One arginine stands out on a helix of this target, in a site otherwise rich in acidic and hydrophobic side chains. The target is a DUF6894 domain-containing protein from Tardiphaga sp., and the binder is an antibody Fv, numbered sequentially along VH and VL.

Target sequence: MAVMENFTPARMRCRTMPRFFFHFVAKTLLEDEAGATFPDAEKALLHARVMAAELAQNDLLAGCAIVVANEAEDELFEIPLTCWAS

Starting design: VH: EVQLVESGGGLVKPGGSLRLSCAASGFIITEYSINWVRQAPGKGLEWVGRIKKKKYSSPTDYAAPVKGRFTISRDDSKNTLYLQMNSLKSEDTAVYYCTTTPRRFGPTHNPGYWGQGTLVTVSS VL: QSVLTQPPSVSGAPGQRVTISCTGSSSNIEHSLRFYWYQQLPGTAPKLIIYGSRPDSSGVPDRFSASKSGPSASLAITGLQAEDEADYYCQSFDYSSGAQKVFGTGTKVTVL

The two are predicted to dock like this:
């Protein structure tokens, strides 16, 4: 574990984790306004898959999806809740 | 009617500087994430960088070839985006477009608006 | 980072089907499932025509569709028409950080 002592203000770039948003898409959009930080988009995808699996246990959410976006609002992934083989 | 209009392109010597403008109408630029994309003559599209929404304090990020030389900014009162290009190289010769990040959902739904581009030529 | 590789050109007669491949070079694109497709008519700015697999509320004809498998995506144009003659670019992301856009190398479609 690295100690971040003596960080100087001249350092233009320190390691920051990007923020991703997990929007719930149904008839309307329920926007995730806060988001969460992850090391990269692949880790955000893993998180979205867990969310989708938990929500997919509710048959009333058929046809809904989780859309993962970055801070630039790029739609990176769309994970359907109940559209897998049944 | 939605429009993006780029301007400020021209001929500049290597090592020089140039500032491009992207004037928007028909939408409020601070509510959108906006990208600069360039296209060298006869070549493909290359993402340059972007500025994100004011609600996130307008963070920017850039492609590796331009990082440290190019800066994106916005004048909210003029609904205009800028690309400041410093230390220009011949490889920066391209048509420069501004474009919104496309969205299928939400109050800023948009199909990806594009300007018509402005040509930057870096040559001695 | 990696480039998305497309064939430089494809061609077809009116009414035929053409396909345009778009291939990434790394495993971190392989299961990252969002491709965008752009059409650039001669002398104009690009226009987004596909999010994912089909045109969706964009006014783009149903004869445009897309698919993906692992690190590869494909745009298909059926019923090829003269107005489809353009350059086509796929776009995805470098997913190693906050995701930056990456465009493909471009494909010129010629209608014979």
């Amino acid at each position: 574990m690295a100690v971040m002592e003596n960080f100087t203000p001249a350092r233009m770039r320190c390691r920051t984790m990007p923020r991703f948003f997990f929007h719930f898409v149904a008839k309307t959009l329920l926007e995730d306004e806060a988001g969460a930080t992850f090391p990269d988009a692949e880790k955000a995808l893993l998180h979205a898959r867990v969310m989708a699996a938990e929500l997919a246990q509710n048959d009333l959410l058929a046809g809904c999806a989780i859309v993962v976006a970055n801070e630039a609002e790029d739609e990176l992934f769309e994970i359907p809740l109940t559209c897998w083989a049944s | 009617e939605v429009q993006l209009v780029e301007s400020g392109g021209g001929l500049v010597k290597p090592g020089g500087s140039l500032r491009l403008s992207c004037a928007a109408s028909g939408f409020i630029i601070t509510e959108y994430s906006i990208n600069w994309v360039r296209q060298a003559p006869g070549k493909g599209l290359e993402w340059v960088g972007r500025i994100k929404k004011k609600k996130y304090s307008s963070p920017t990020d850039y492609a590796a070839p331009v990082k440290g030389r190019f800066t994106i900014s916005r004048d909210d009162s003029k609904n205009t985006l800028y690309l400041q290009m410093n230390s220009l190289k011949s490889e920066d010769t391209a048509v420069y477009y501004c474009t919104t990040t496309p969205r299928r959902f939400g109050p800023t739904h948009n199909p990806g608006y594009w300007g018509q581009g402005t040509l930057v030529t870096v040559s001695s | 980072q990696s480039v998305l590789t497309q064939p430089p050109s494809v061609s077809g007669a009116p009414g035929q089907r053409v396909t345009i491949s778009c291939t990434g070079s790394s495993s971190n694109i392989e299961h990252s499932l969002r491709f965008y497709w752009y059409q650039q008519l001669p002398g104009t700015a690009p226009k987004l025509i596909i999010y994912g697999s089909r045109p969706d509320s964009s006014g783009v004809p149903d004869r445009f569709s897309a698919s993906k498998s692992g690190p590869s995506a494909s745009l298909a144009i059926t019923g090829l028409q003269a107005e489809d003659e353009a350059d086509y670019y796929c776009q995805s992301f470098d997913y190693s950080s906050g995701a930056q856009k990456v465009f493909g190398t471009g494909t010129k479609v010629t209608v014979l």

All structures and binding outcomes here are computed, and none has been checked by experiment. Each variant is compared with the parent sequence, the best design so far.

## VH 33 and VL 99

If VH S33->G and VL A99->Y were the only differences from the parent sequence, would binding remain the same?

Prediction: Yes, about the same, so neither is kept.

G33 gives up serine's hydrogen bond and packing with target A72. Y99 loses a backbone bond to target N70 but reaches A41, E42 and F77, hydrogen bonding to E42. The pose shifts, and losses and gains may cancel.

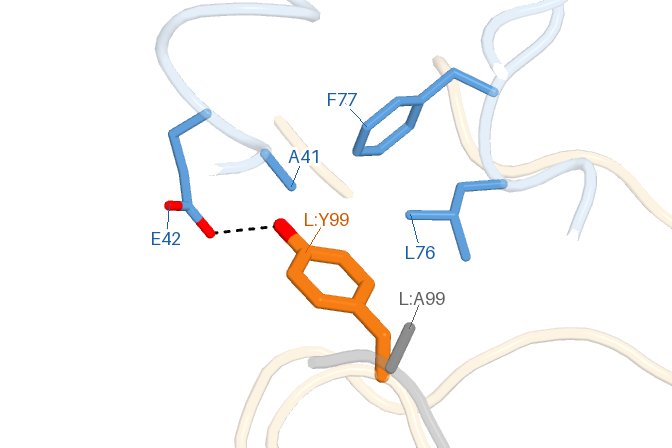
VL A99->Y near target A41, E42, L76 and F77, with the old binder overlaid on the new pose, the old side chain gray, the new orange and the target blue. In every panel, a dashed line is a polar contact in that particular model; the discussion ignores those that don't recur across predictions.

## VH 105

Does VH F105->M make the binder–target association less stable?

Prediction: Yes, it becomes less stable.

In CDR-H3, phenylalanine rests against target V25 and L29, whereas methionine keeps only V25. A flexible chain probably covers this hydrophobic patch less well than a broad ring.

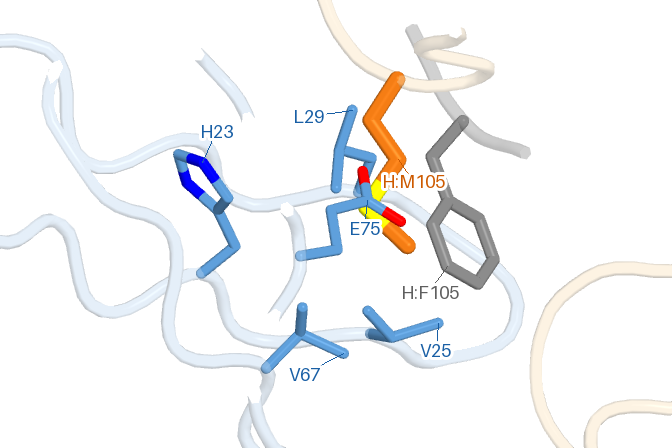
VH F105->M with target H23, V25, L29, V67 and E75.

## VL 98

Is binding impaired by VL G98->N?

Prediction: Yes, it is impaired.

The glycine backbone in CDR-L3 hydrogen bonds to target N70. Asparagine loses that bond and only grazes target P18. Nearby VL Y95 and S97 also lose backbone bonds to target A41, suggesting that the loop sits less well.

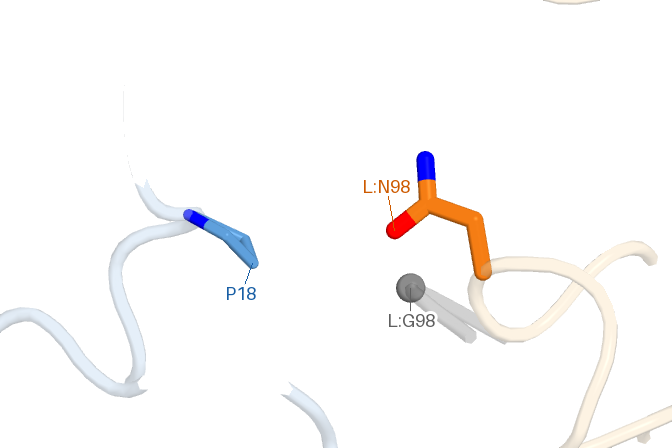
VL G98->N near target P18, with the old binder overlaid on the new pose.

## VL 93

With VL F93->L as the sole change, would binding stay the same?

Prediction: No, it would decrease.

Both side chains touch target D74 and L76, so the direct contacts do not explain the drop. Neighboring VL Y95 loses its hold on target L76 and its backbone bond to A41, so the ring may help support CDR-L3.

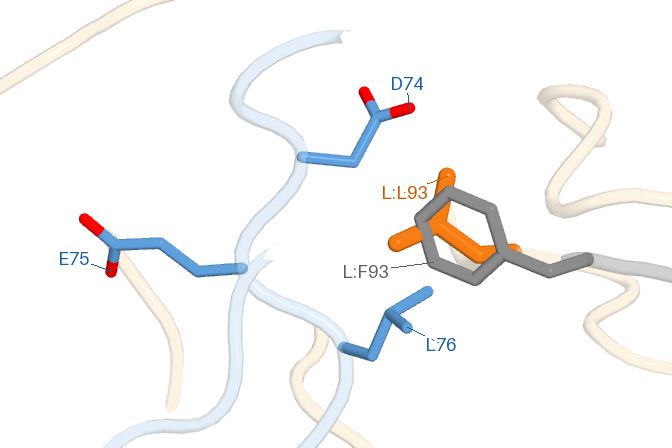
VL F93->L with target D74, E75 and L76.

## VH 104

Does VH R104->N destabilize the complex?

Prediction: Yes, the complex is less stable.

Arginine forms salt bridges with target E75 and E78. Short, neutral asparagine manages only a backbone hydrogen bond to E75. The pose shifts, and VH R50 loses its salt bridge to target D74. This acidic surface appears to favor a long, positive side chain here.

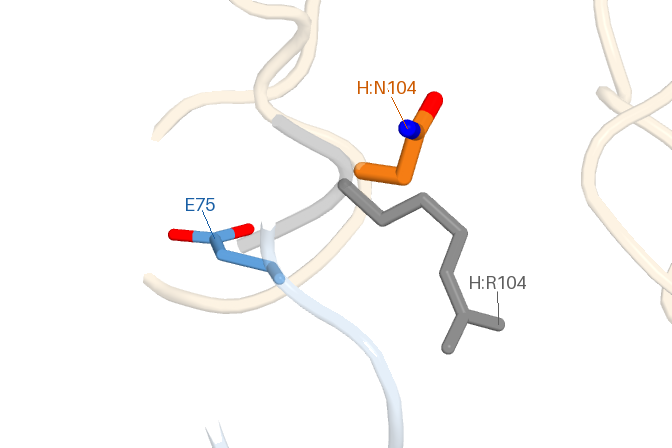
VH R104->N near target E75, with the old binder overlaid on the new pose.

## VL 98 again

Is binding weakened by VL G98->E?

Prediction: Not at all; it is enhanced, and this variant becomes the parent sequence.

Unlike asparagine, glutamate preserves the backbone bond to target N70 and settles against P18. Elsewhere, VL S32 gains a backbone bond to target E78. These contacts may outweigh the unfavorable closeness of the new charge to target E71.

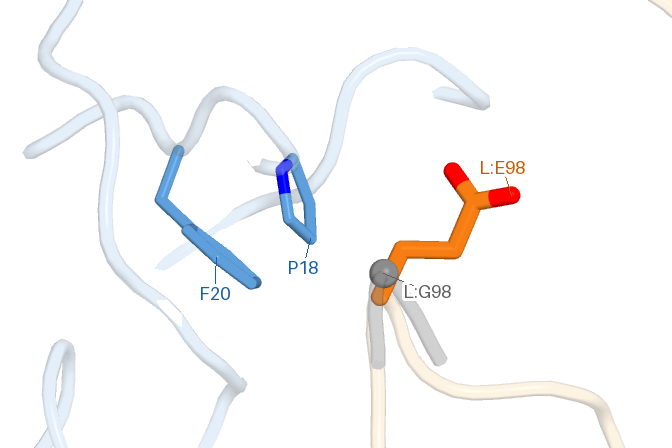
VL G98->E with target P18 and F20.

## VH 106 and VL 99

Would binding be unchanged with VH G106->N and VL A99->R together?

Prediction: No, it would fall sharply.

VH 106 hardly meets the target as either residue. VL A99 bonds through its backbone to target N70 and touches L76, while arginine finds no lasting contact. A charge may suit that spot poorly, or CDR-H3 may need glycine's flexibility; the pair cannot tell us which.

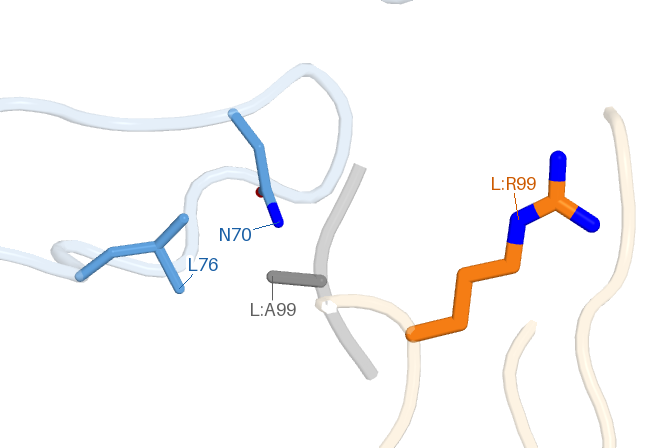
VL A99->R with target N70 and L76.

## VL 95

Does VL Y95->N make the association less stable?

Prediction: Yes, stability drops.

Tyrosine lies against target A41, L76 and F77 and hydrogen bonds to the L76 backbone. Small, polar asparagine holds none of these contacts, probably leaving the hydrophobic surface poorly covered.

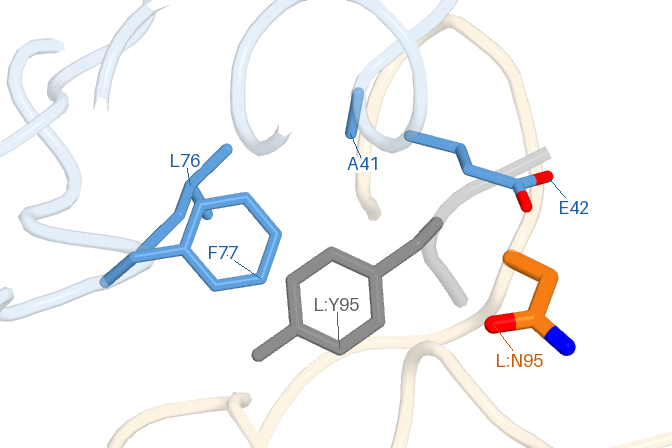
VL Y95->N with target A41, E42, L76 and F77.

## VH 33

Is binding impaired by VH S33->Y?

Prediction: Yes, severely.

Serine in CDR-H1 hydrogen bonds to the backbone of target A72. Tyrosine bonds to the E71 backbone instead and spreads across E71, A72 and E73, while VH K53 loses its packing on target E73. The ring touches more residues but probably crowds this loop.

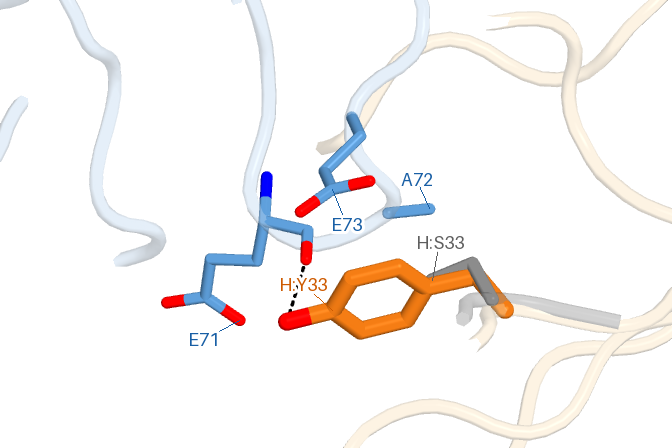
VH S33->Y with target E71, A72 and E73.

## VL 34 and VL 99

If only VL R34->I and VL A99->I were changed, would binding remain the same?

Prediction: No, it would increase, and both mutations join the parent sequence.

R34 in CDR-L1 forms salt bridges with target E75 and E78. Isoleucine gives those up but lies along the whole stretch from E75 to E78, now including F77. I99 keeps contact with target L76 while losing the backbone bond to N70. Hydrophobic packing may be worth more here than exposed salt bridges, though neither mutation can be credited alone.

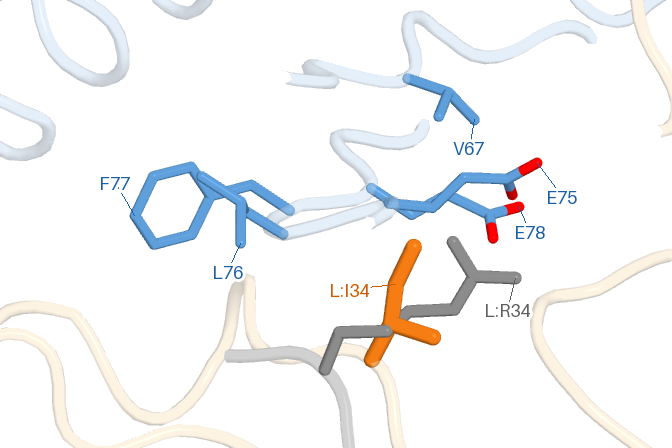
VL R34->I with target V67, E75, L76, F77 and E78.

## VH 105 again

Does VH F105->I leave the complex less stable?

Prediction: Yes, it is less stable.

In the current parent sequence, the ring spans target H23, V25, L29, E31, V67 and E75. Isoleucine reaches only H23 and L29. As with methionine, being hydrophobic seems insufficient without the ring's breadth.

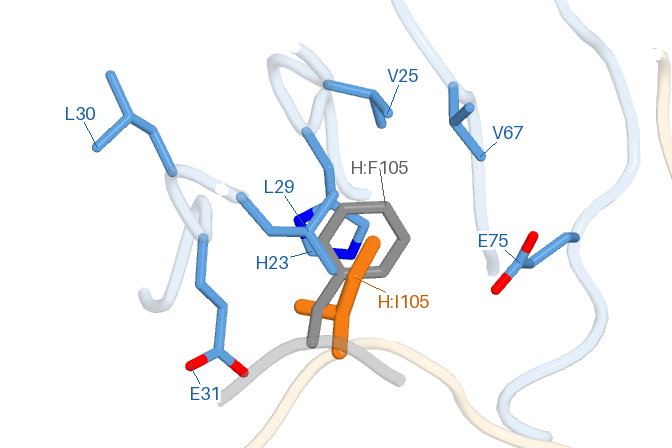
VH F105->I with target H23, V25, L29, E31, V67 and E75.

## VL 32

Does binding suffer from VL S32->E?

Prediction: No, it improves, and this variant becomes the parent sequence.

Serine in CDR-L1 hydrogen bonds to target R49, the helix arginine. Glutamate turns that into a salt bridge, keeps the L45 and F77 contacts and the E78 backbone bond, and adds packing on E78 and I79. Charge and reach probably both help.

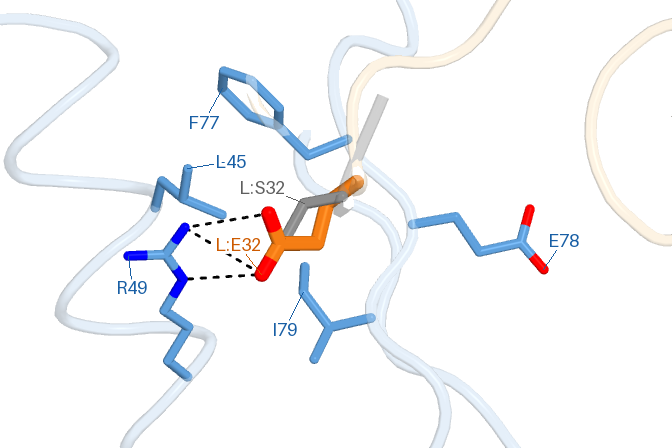
VL S32->E with target L45, R49, F77, E78 and I79.

## VH 33 and VL 95

Would binding stay the same with VH S33->V and VL Y95->R?

Prediction: Yes, roughly, and the parent sequence stands.

Valine still touches target A72 and E73 but loses serine's hydrogen bonds. Arginine abandons tyrosine's contacts with target A41, E42 and F77. VH R103 gains a salt bridge to target E31, but the contacts do not clearly explain why the losses are tolerated.

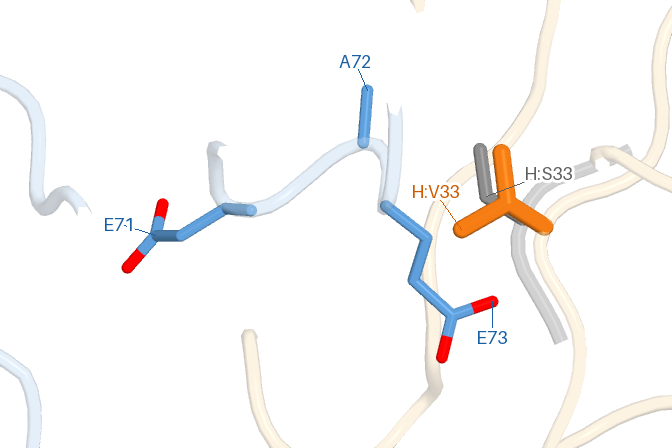
VH S33->V with target E71, A72 and E73.

## VL 51 and VL 52

Do VL Y51->R and VL G52->K make the association less stable?

Prediction: No, stability is about the same, and neither is carried forward.

Framework Y51 touches and hydrogen bonds to target E75, whereas arginine makes no lasting contact. In CDR-L2, lysine merely brushes target E78, as glycine does. Neither charge forms a salt bridge, so simply being near acidic residues seems to offer little.

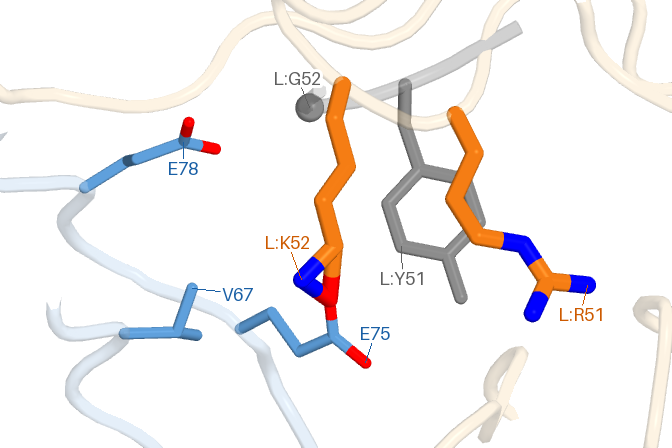
VL Y51->R and G52->K with target V67, E75 and E78.

## VL 32 again

Is binding impaired by VL E32->D?

Prediction: Yes, it is impaired, so glutamate stays.

Aspartate retains the salt bridge to target R49 and the backbone bond to E78, but loses the packing against E78. With the charge unchanged, glutamate's extra methylene probably gives the better fit.

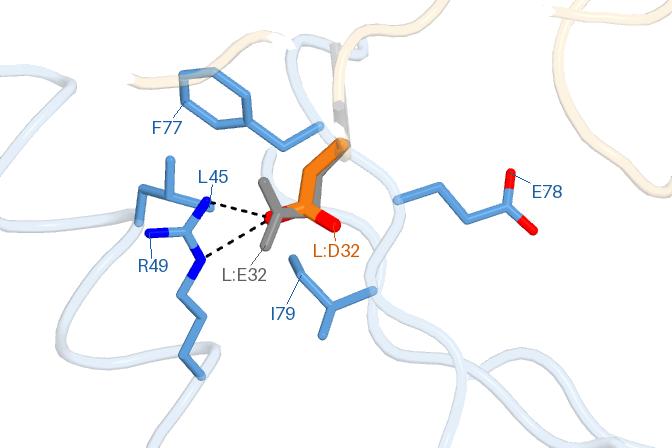
VL E32->D with target L45, R49, F77, E78 and I79.

## What the target wants

The best design carries VL S32->E, R34->I, G98->E and A99->I. It is predicted to bind far better than the start, with a confidently modelled interface.

Final design: VH: EVQLVESGGGLVKPGGSLRLSCAASGFIITEYSINWVRQAPGKGLEWVGRIKKKKYSSPTDYAAPVKGRFTISRDDSKNTLYLQMNSLKSEDTAVYYCTTTPRRFGPTHNPGYWGQGTLVTVSS VL: QSVLTQPPSVSGAPGQRVTISCTGSSSNIEHELIFYWYQQLPGTAPKLIIYGSRPDSSGVPDRFSASKSGPSASLAITGLQAEDEADYYCQSFDYSSEIQKVFGTGTKVTVL

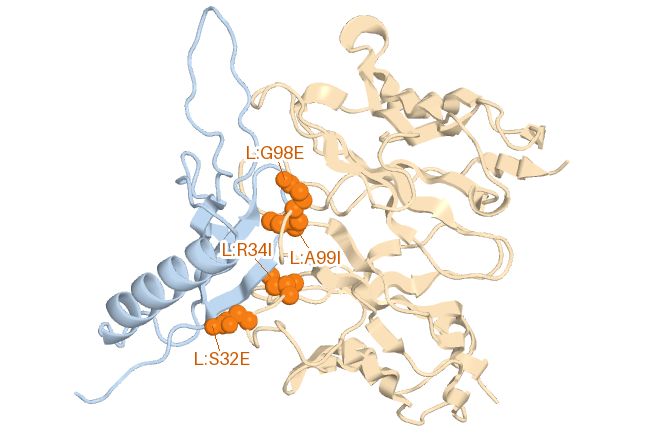
The final complex, with the target pale blue, the binder pale orange and the side chains that differ from the start as orange spheres.

On VH, the predictions favor a long positive side chain at 104 for target E75 and E78, and a broad ring at 105 over target V25 and L29. VH R50, K53 and R103 pair with target D74 and E73, though they are never varied. VH 33 appears best kept small beside target A72.

On VL, they favor glutamate at 32 facing target R49, and isoleucines at 34 and 99, tested as a pair, around target L76 and F77. Phenylalanine is preferred to leucine at 93. Tyrosine is a sound choice at 95, although arginine is tolerated alongside VH V33. Glutamate is favored at 98, even though it has no steady target contact in the final model.

The predictions argue against a bulky ring at VH 33, aliphatic replacements at VH 105, a shorter acid at VL 32, asparagine at VH 104, VL 95 or VL 98, and the pairing of VH N106 with VL R99. Despite the target's acidity, added positive charge that finds no partner brings no predicted gain.